Q: The target is a HipA N-terminal subdomain 1 domain-containing protein, possibly just one domain of it: MQRAGKVFFKDIIAGIVWQDEDGYGFVYDEQYLQSANPIPVSFTLPLRSEAYRSNTMIPFFDGLIPEGWLLDIAVKNWKLNERDRMGLLLSACRDCIGAVSIQAIESNEIT

The starting design is a 67-residue minibinder: MNIPEEAFREVVRLLEKAKAALEANPDGPVYDALSYILRAQRIFRENGQSDEALLELMKEILGEYFN

Modelled complex:
């Protein structure tokens, strides 16, 4: 697990999204799943205890990354890599649209 | 421009933070700068300001980082 973020739904931790050597993953927090009325972060990610795995950024999270003129400027002028979807997700989705936000997990807490 | 003074000051503060991050890391990727600017855009849009207005303010504050 090289990089990860806490996924919040309505300011409550719902799970962890991560990137590692094998691709990307997402898993719901066990306490979230056992809360009184859990709601999935997306209809494409039904509530379950097993992790989701993908070779590419999971589509729900990839769709949170803003596209447009600001990202174009950043890529062109500030040496950002638009293919680094995890880096973009962790930097751009702190205050994401709707009920979902993502807080980067410090690298000293991952390994 | 019809935006609360407090909201405008926060946008300026965020753009100044983006500039500082860019100045601190001239040779590498600066993801923090992107984060600050996206937050500034959200504030402008929430207060009825255009992306063009934000771009003009970015040119004023960030200057040469638009090369």
């Amino acid at each position: 697990m090289q990089r990860a973020g806490k996924v919040f739904f309505k300011d409550i931790i719902a799970g962890i999204v991560w990137q590692d050597e094998d691709g990307y993953g997402f898993v719901y927090d066990e306490q979230y799943l056992q809360s009184a009325n859990p709601i999935p972060v997306s209809f494409t990610l039904p509530l379950r205890s097993e992790a989701y795995r993908s070779n590419t950024m999971i589509p729900f999270f990839d769709g949170l990354i803003p596209e447009g003129w600001l990202l174009d400027i950043a890529v062109k002028n500030w040496k950002l890599n638009e293919r680094d979807r995890m880096g973009l997700l962790l930097s751009a989705c702190r205050d994401c649209i709707g009920a979902v936000s993502i807080q980067a997990i410090e690298s000293n807490e991952i390994t | 421009m019809n935006i609360p003074e407090e909201a405008f000051r926060e946008v300026v503060r965020l753009l100044e933070k983006a500039k500082a991050a860019l100045e601190a890391n001239p040779d590498g990727p600066v993801y923090d700068a992107l984060s600050y600017i996206l937050r500034a855009q959200r504030i402008f849009r929430e207060n009825g300001q255009s992306d063009e207005a934000l771009l003009e303010l970015m040119k004023e504050i960030l200057g040469e980082y638009f090369n």

How does it sit on the target?

A: Every structure and binding outcome here is computed, not measured. The binder's second helix lays Y31, L34, I37 and L38 across a largely hydrophobic target surface that includes L70, W78, L80 and L88. Its third helix meets target W69 through D51, L54, L55 and M58, and its tail runs past target I73 and N77.

Q: What does the binder mutation D27→W do?

A: D27, in a loop, only grazes target K79. The calculation has no real preference, so the start remains the working design. Tryptophan finds no lasting partner, which probably explains the lack of gain, and binder P29 and A33 lose their packing.

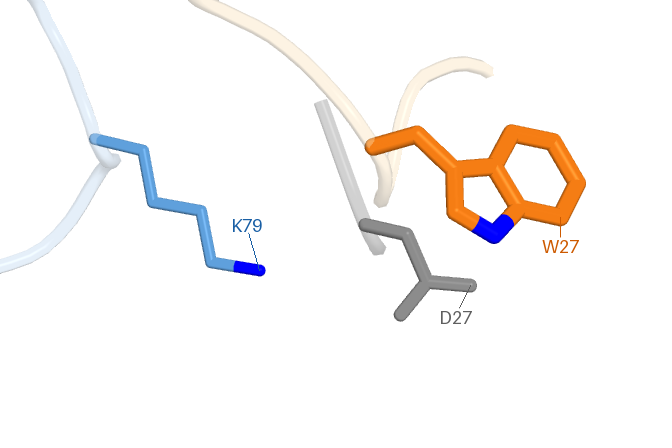
D27→W beside target K79, with the old side chain gray, the new one orange and target residues blue. Throughout, dashed lines are the polar contacts of just the one model drawn; a bond that most other predictions lack is treated as absent in the text.

Q: And L22→I + A33→P?

A: L22 in the first helix and A33 in the second both rest against target W78. By the model, binding is about as likely as before, and neither mutation is kept. Both replacements still meet W78, apparently doing the same nonpolar job, while other contacts come and go.

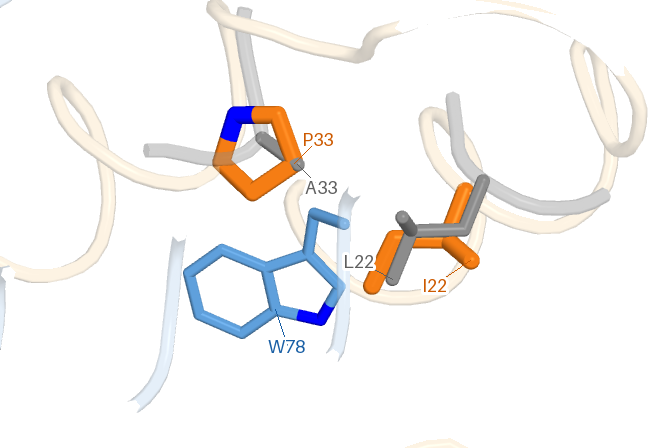
L22→I + A33→P around target W78.

Q: What about L34→A + D51→S?

A: L34 touches target L80, while D51 lies against target W69 and hydrogen-bonds to it. This variant is disfavored by the calculation and dropped. The model cannot place it reliably, so there are no new contacts to read. Shortening two interface side chains plausibly removes support, but either could be responsible.

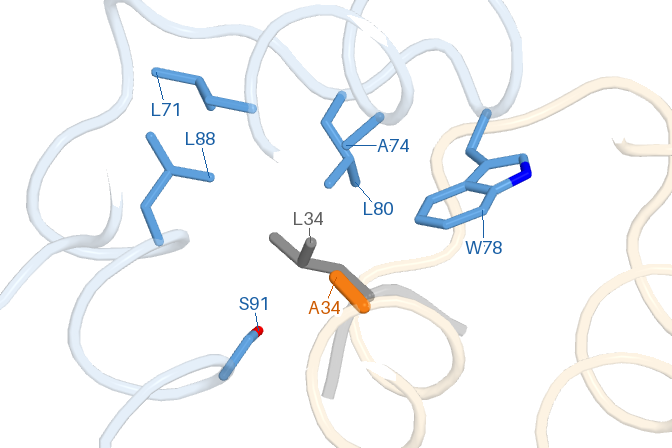
L34→A with target L71, A74, W78, L80, L88 and S91.

Q: How does D51→Y + Y65→Q fare?

A: D51 has those contacts with target W69, and Y65 in the tail makes a backbone hydrogen bond to target W78. The pair is less likely to bind, by the model, and is set aside. Its position on the target is also uncertain. Both setbacks replace D51, which suggests that aspartate matters, although neither isolates it.

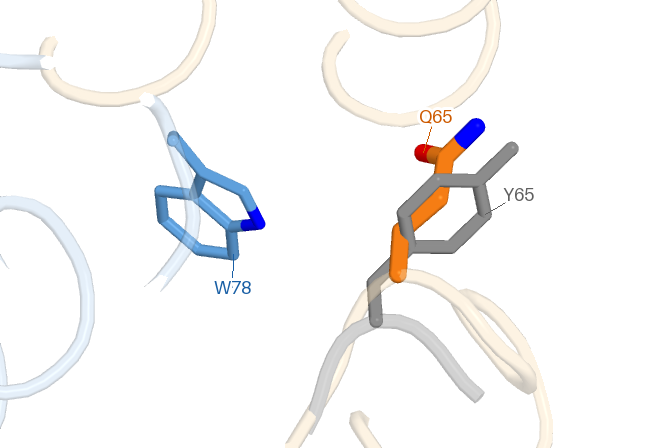
Y65→Q next to target W78.

Q: What happens with V30→N + Y31→I?

A: Loop residue V30 brushes target W78 and L80. Y31 covers target L80, G87, L88 and S91 and hydrogen-bonds to D84. The calculation rates the variant about level, so the working design stays. I31 retains only S91, while N30 forms a backbone hydrogen bond with W78 that may offset some of the loss.

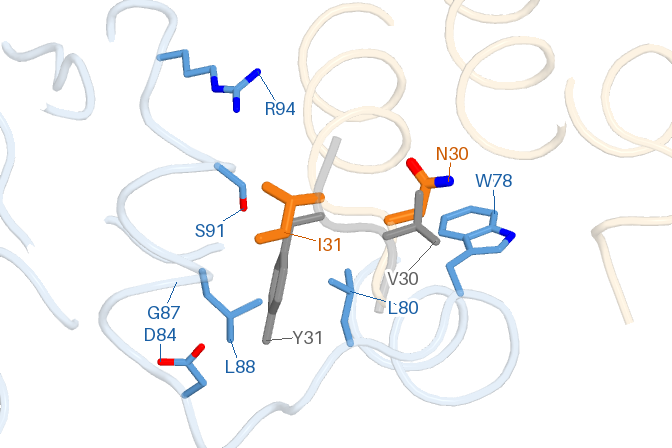
V30→N + Y31→I with target residues including W78, L80, D84 and S91.

Q: And F66→V?

A: The binder's F66, in the tail, leans on target I73. Valine is favored by the calculation and enters the working design. It only skims target I73 and N77, but binder V30 gains a backbone hydrogen bond with target W78 and S35 settles against target S91, while L62 leaves W78. Removing the ring may let the rest of the binder seat better.

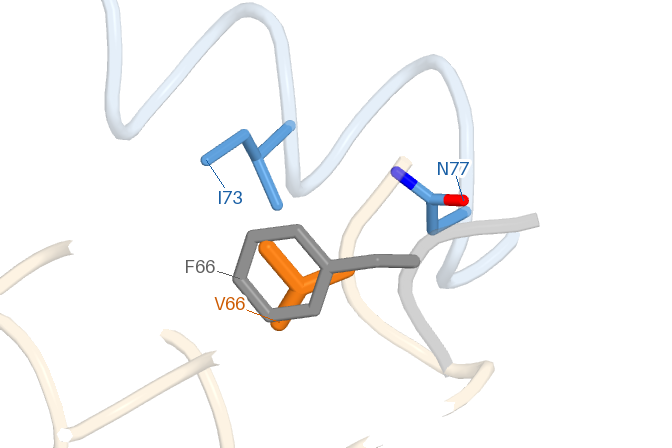
F66→V near target I73 and N77.

Q: What does P29→L change?

A: This loop proline lightly touches target W78, K79 and L80. Binding is no more or less likely, by the model, and proline stays. Leucine makes no stable contact, and neighboring V30 trades its hydrogen bond for packing against W78 and L80. Position 29 seems peripheral.

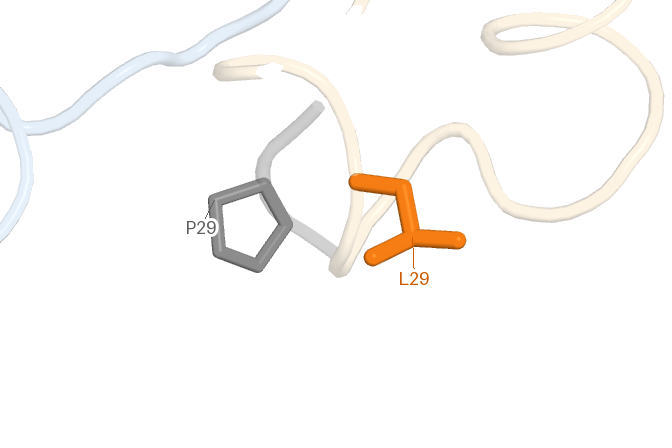
P29→L, with the old binder overlaid on the new pose and no target residue near enough to draw.

Q: How about L38→I + V66→I?

A: L38, in the second helix, contacts the target's P66, L70 and A92, and binder V66 skims I73 and N77. The calculation is indifferent, so the pair is not adopted. I38 keeps only A92, and I66 still hardly reaches the target. New contacts from binder D27 to target K79 and from L62 to W78 may balance the loss.

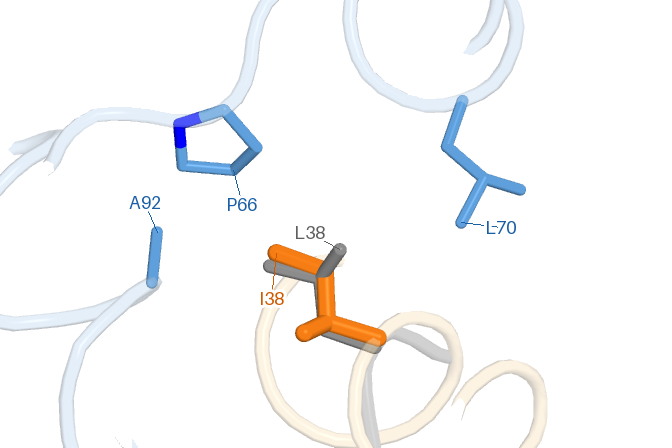
L38→I with target P66, L70 and A92.

Q: And E64→D + N67→G?

A: Both tail residues graze target N77, and N67 also grazes K76. The modelled chance of binding hardly moves, and the working design is unchanged. D64 has no steady partner, G67 stays just within reach of N77, and binder V66 gains a backbone hydrogen bond to it. The original side chains probably contribute little.

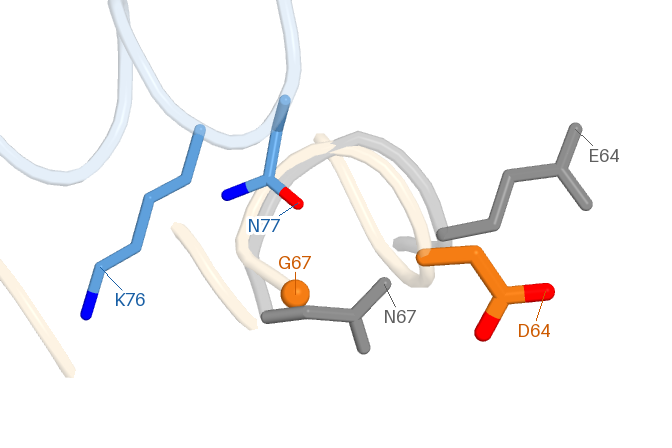
E64→D + N67→G near target K76 and N77.

Q: What comes of L22→I + L34→F?

A: L22 rests on target W78, and L34 on target L80. This variant is far more likely to bind, by the model, and becomes the working design. I22 keeps W78, while F34 spreads across target L70, L71, A74, L80 and L88. Binder R42 also gains a hydrogen bond to the backbone of target C96. The ring appears to fill a hydrophobic hollow that leucine only partly occupies. That makes F34 the likelier cause, though neither mutation appears alone.

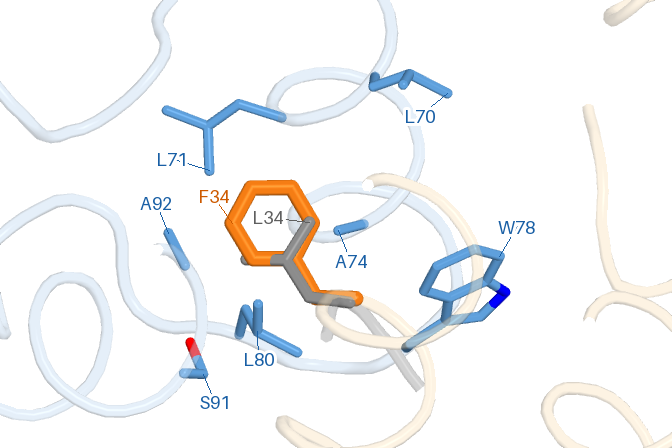
L34→F among target residues including L70, L71, A74 and L80.

Q: What about Y31→S + V66→N?

A: Y31 still spans target L80, G87, L88 and S91 and bonds to D84, while V66 skims I73 and N77. The calculation strongly disfavors the pair, and it is dropped. S31 scarcely reaches target L80, S91 and R94, binder F34 loses L88, and N66 makes a backbone hydrogen bond to N77. Since a variant with isoleucine at 31 holds level, lost hydrophobic bulk is a likelier reason than the lost bond to D84. N66 may share the blame.

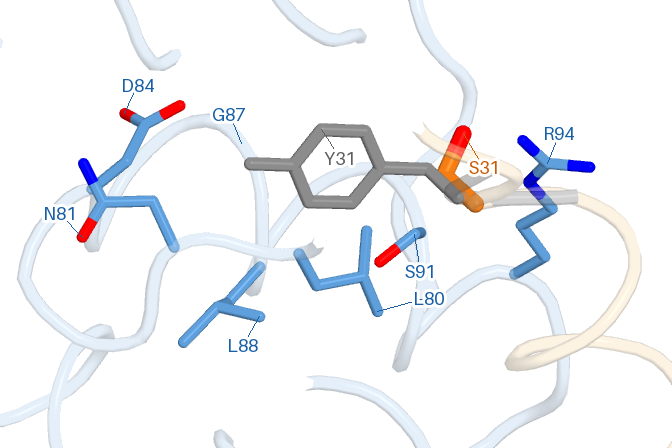
Y31→S with target residues including L80, D84, L88 and S91.

Q: And I37→V + V66→I?

A: I37, in the second helix, lies against target L70 and W78, and V66 has only its faint contacts. The calculation favors this variant, and both mutations are carried forward. V37 keeps the same partners, I66 now packs against target I73 and W78, binder L62 regains W78, and D27 makes a backbone hydrogen bond to target K79. V66→I brings no gain alongside L38→I, so perhaps the smaller residue at 37 helps the tail close around W78.

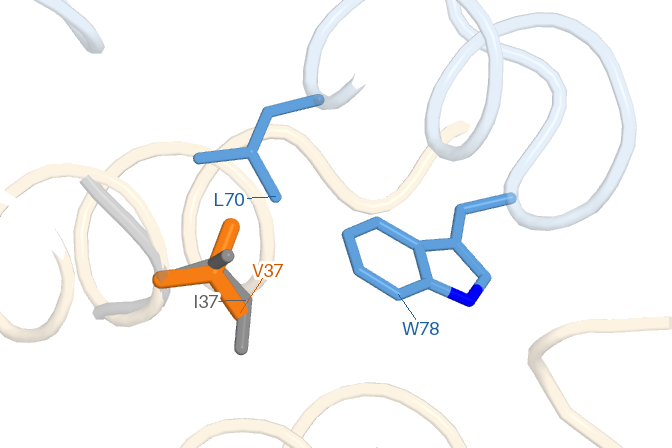
I37→V beside target L70 and W78.

Q: How does Y65→Q + I66→K do?

A: Y65 has its backbone bond to target W78, and I66 contacts I73 and W78. By the model it is roughly a tie, so the working design stands. Q65 lies against target I73 and N77 and hydrogen-bonds to W78, while K66 makes a backbone bond to N77. The tail seems able to exchange one set of contacts for another.

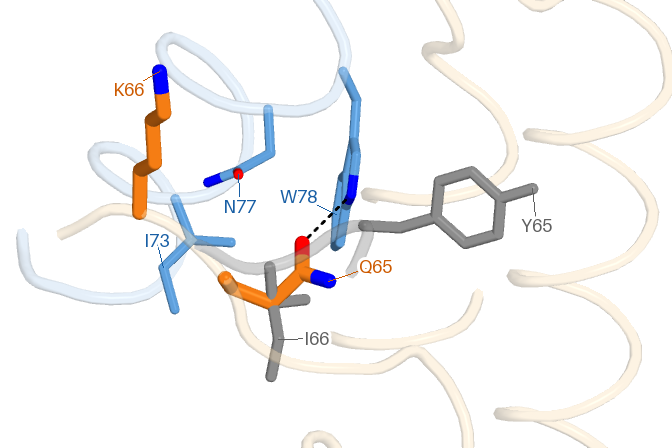
Y65→Q + I66→K with target I73, N77 and W78, the old binder overlaid on the new pose.

Q: What about E23→D + Y31→L?

A: E23, in the first helix, has no lasting target contact. Y31 covers its usual patch and now hydrogen-bonds to both target D84 and the backbone of N81. The variant is neither favored nor disfavored by the calculation and is not kept. D23 stays unengaged, L31 holds target L80, G87 and S91, and binder S35 gains a hydrogen bond to target R94. A sizeable nonpolar side chain again seems sufficient at 31.

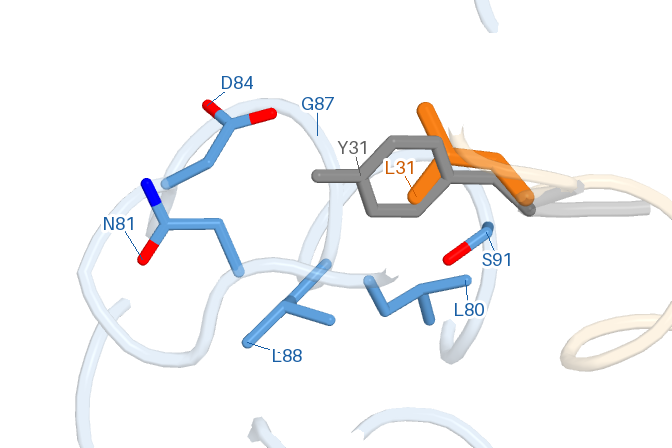
Y31→L with target L80, N81, D84, G87, L88 and S91.

Q: And R39→H + I66→Y?

A: R39, in the second helix, forms a salt bridge with target D95, and I66 contacts target I73 and W78. Binding becomes less likely, by the model, so both originals stay. H39 touches and hydrogen-bonds to D95 without the salt bridge, and Y66 keeps only I73. Either the lost charge pairing or the return of a ring at 66 could explain it.

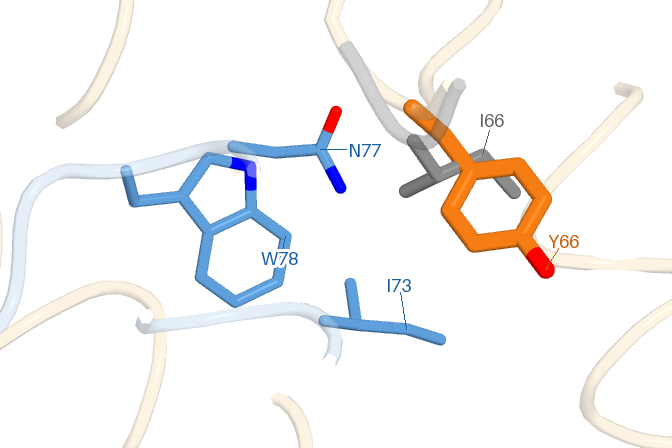
I66→Y near target I73, N77 and W78.

Q: What does D32→Y + V37→W do?

A: Both sit in the second helix, where D32 forms a salt bridge with target R94 and V37 meets target L70 and W78. This pair is heavily disfavored by the calculation and is discarded. Y32 lies against R94 and hydrogen-bonds to it, and W37 adds target I73, but binder V30, Y31 and S35 each lose some packing. Tryptophan may wedge the surfaces apart, and losing the salt bridge may add to the cost.

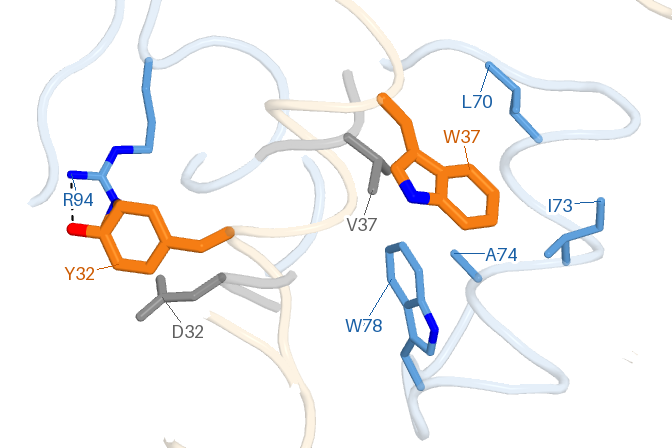
D32→Y + V37→W with target L70, I73, A74, W78 and R94.

Q: Which design comes out best overall?

A: The one carrying L22→I + L34→F + I37→V + F66→I: MNIPEEAFREVVRLLEKAKAAIEANPDGPVYDAFSYVLRAQRIFRENGQSDEALLELMKEILGEYIN

It is far more likely to bind than the start, by the model, and its interface is predicted with confidence.

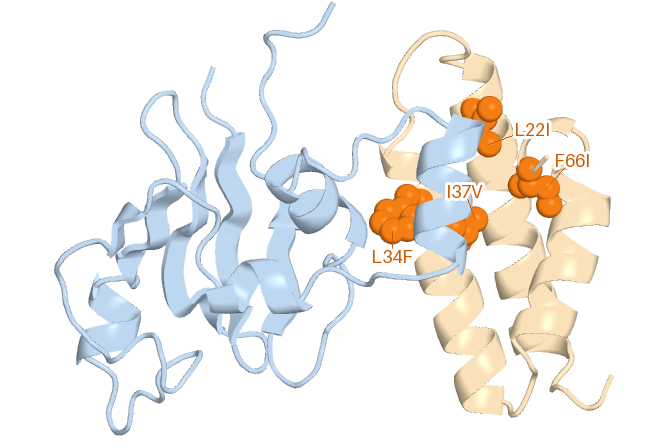
The final complex, with the target pale blue, the binder pale orange and side chains that differ from the start as orange spheres.

Q: So what does this target want from a binder?

A: The predictions favor a hydrophobic second helix with well-matched sizes: phenylalanine at 34 among target L70, L71, A74, L80 and L88, tyrosine or a sizeable aliphatic residue at 31, and a compact valine at 37. Binder I22, L62 and I66 help surround target W78, while D51, L54, L55 and M58 hold target W69. Binder D32 and R39 supply opposite charges for target R94 and D95.

They lean against an aromatic ring at 66 and, on the evidence of paired mutations only, against very small residues at 31 or 34, great bulk at 37, replacing D51, and giving up either salt bridge. The substitutions at 23, 27, 29, 64 and 67 appear to make little predicted difference.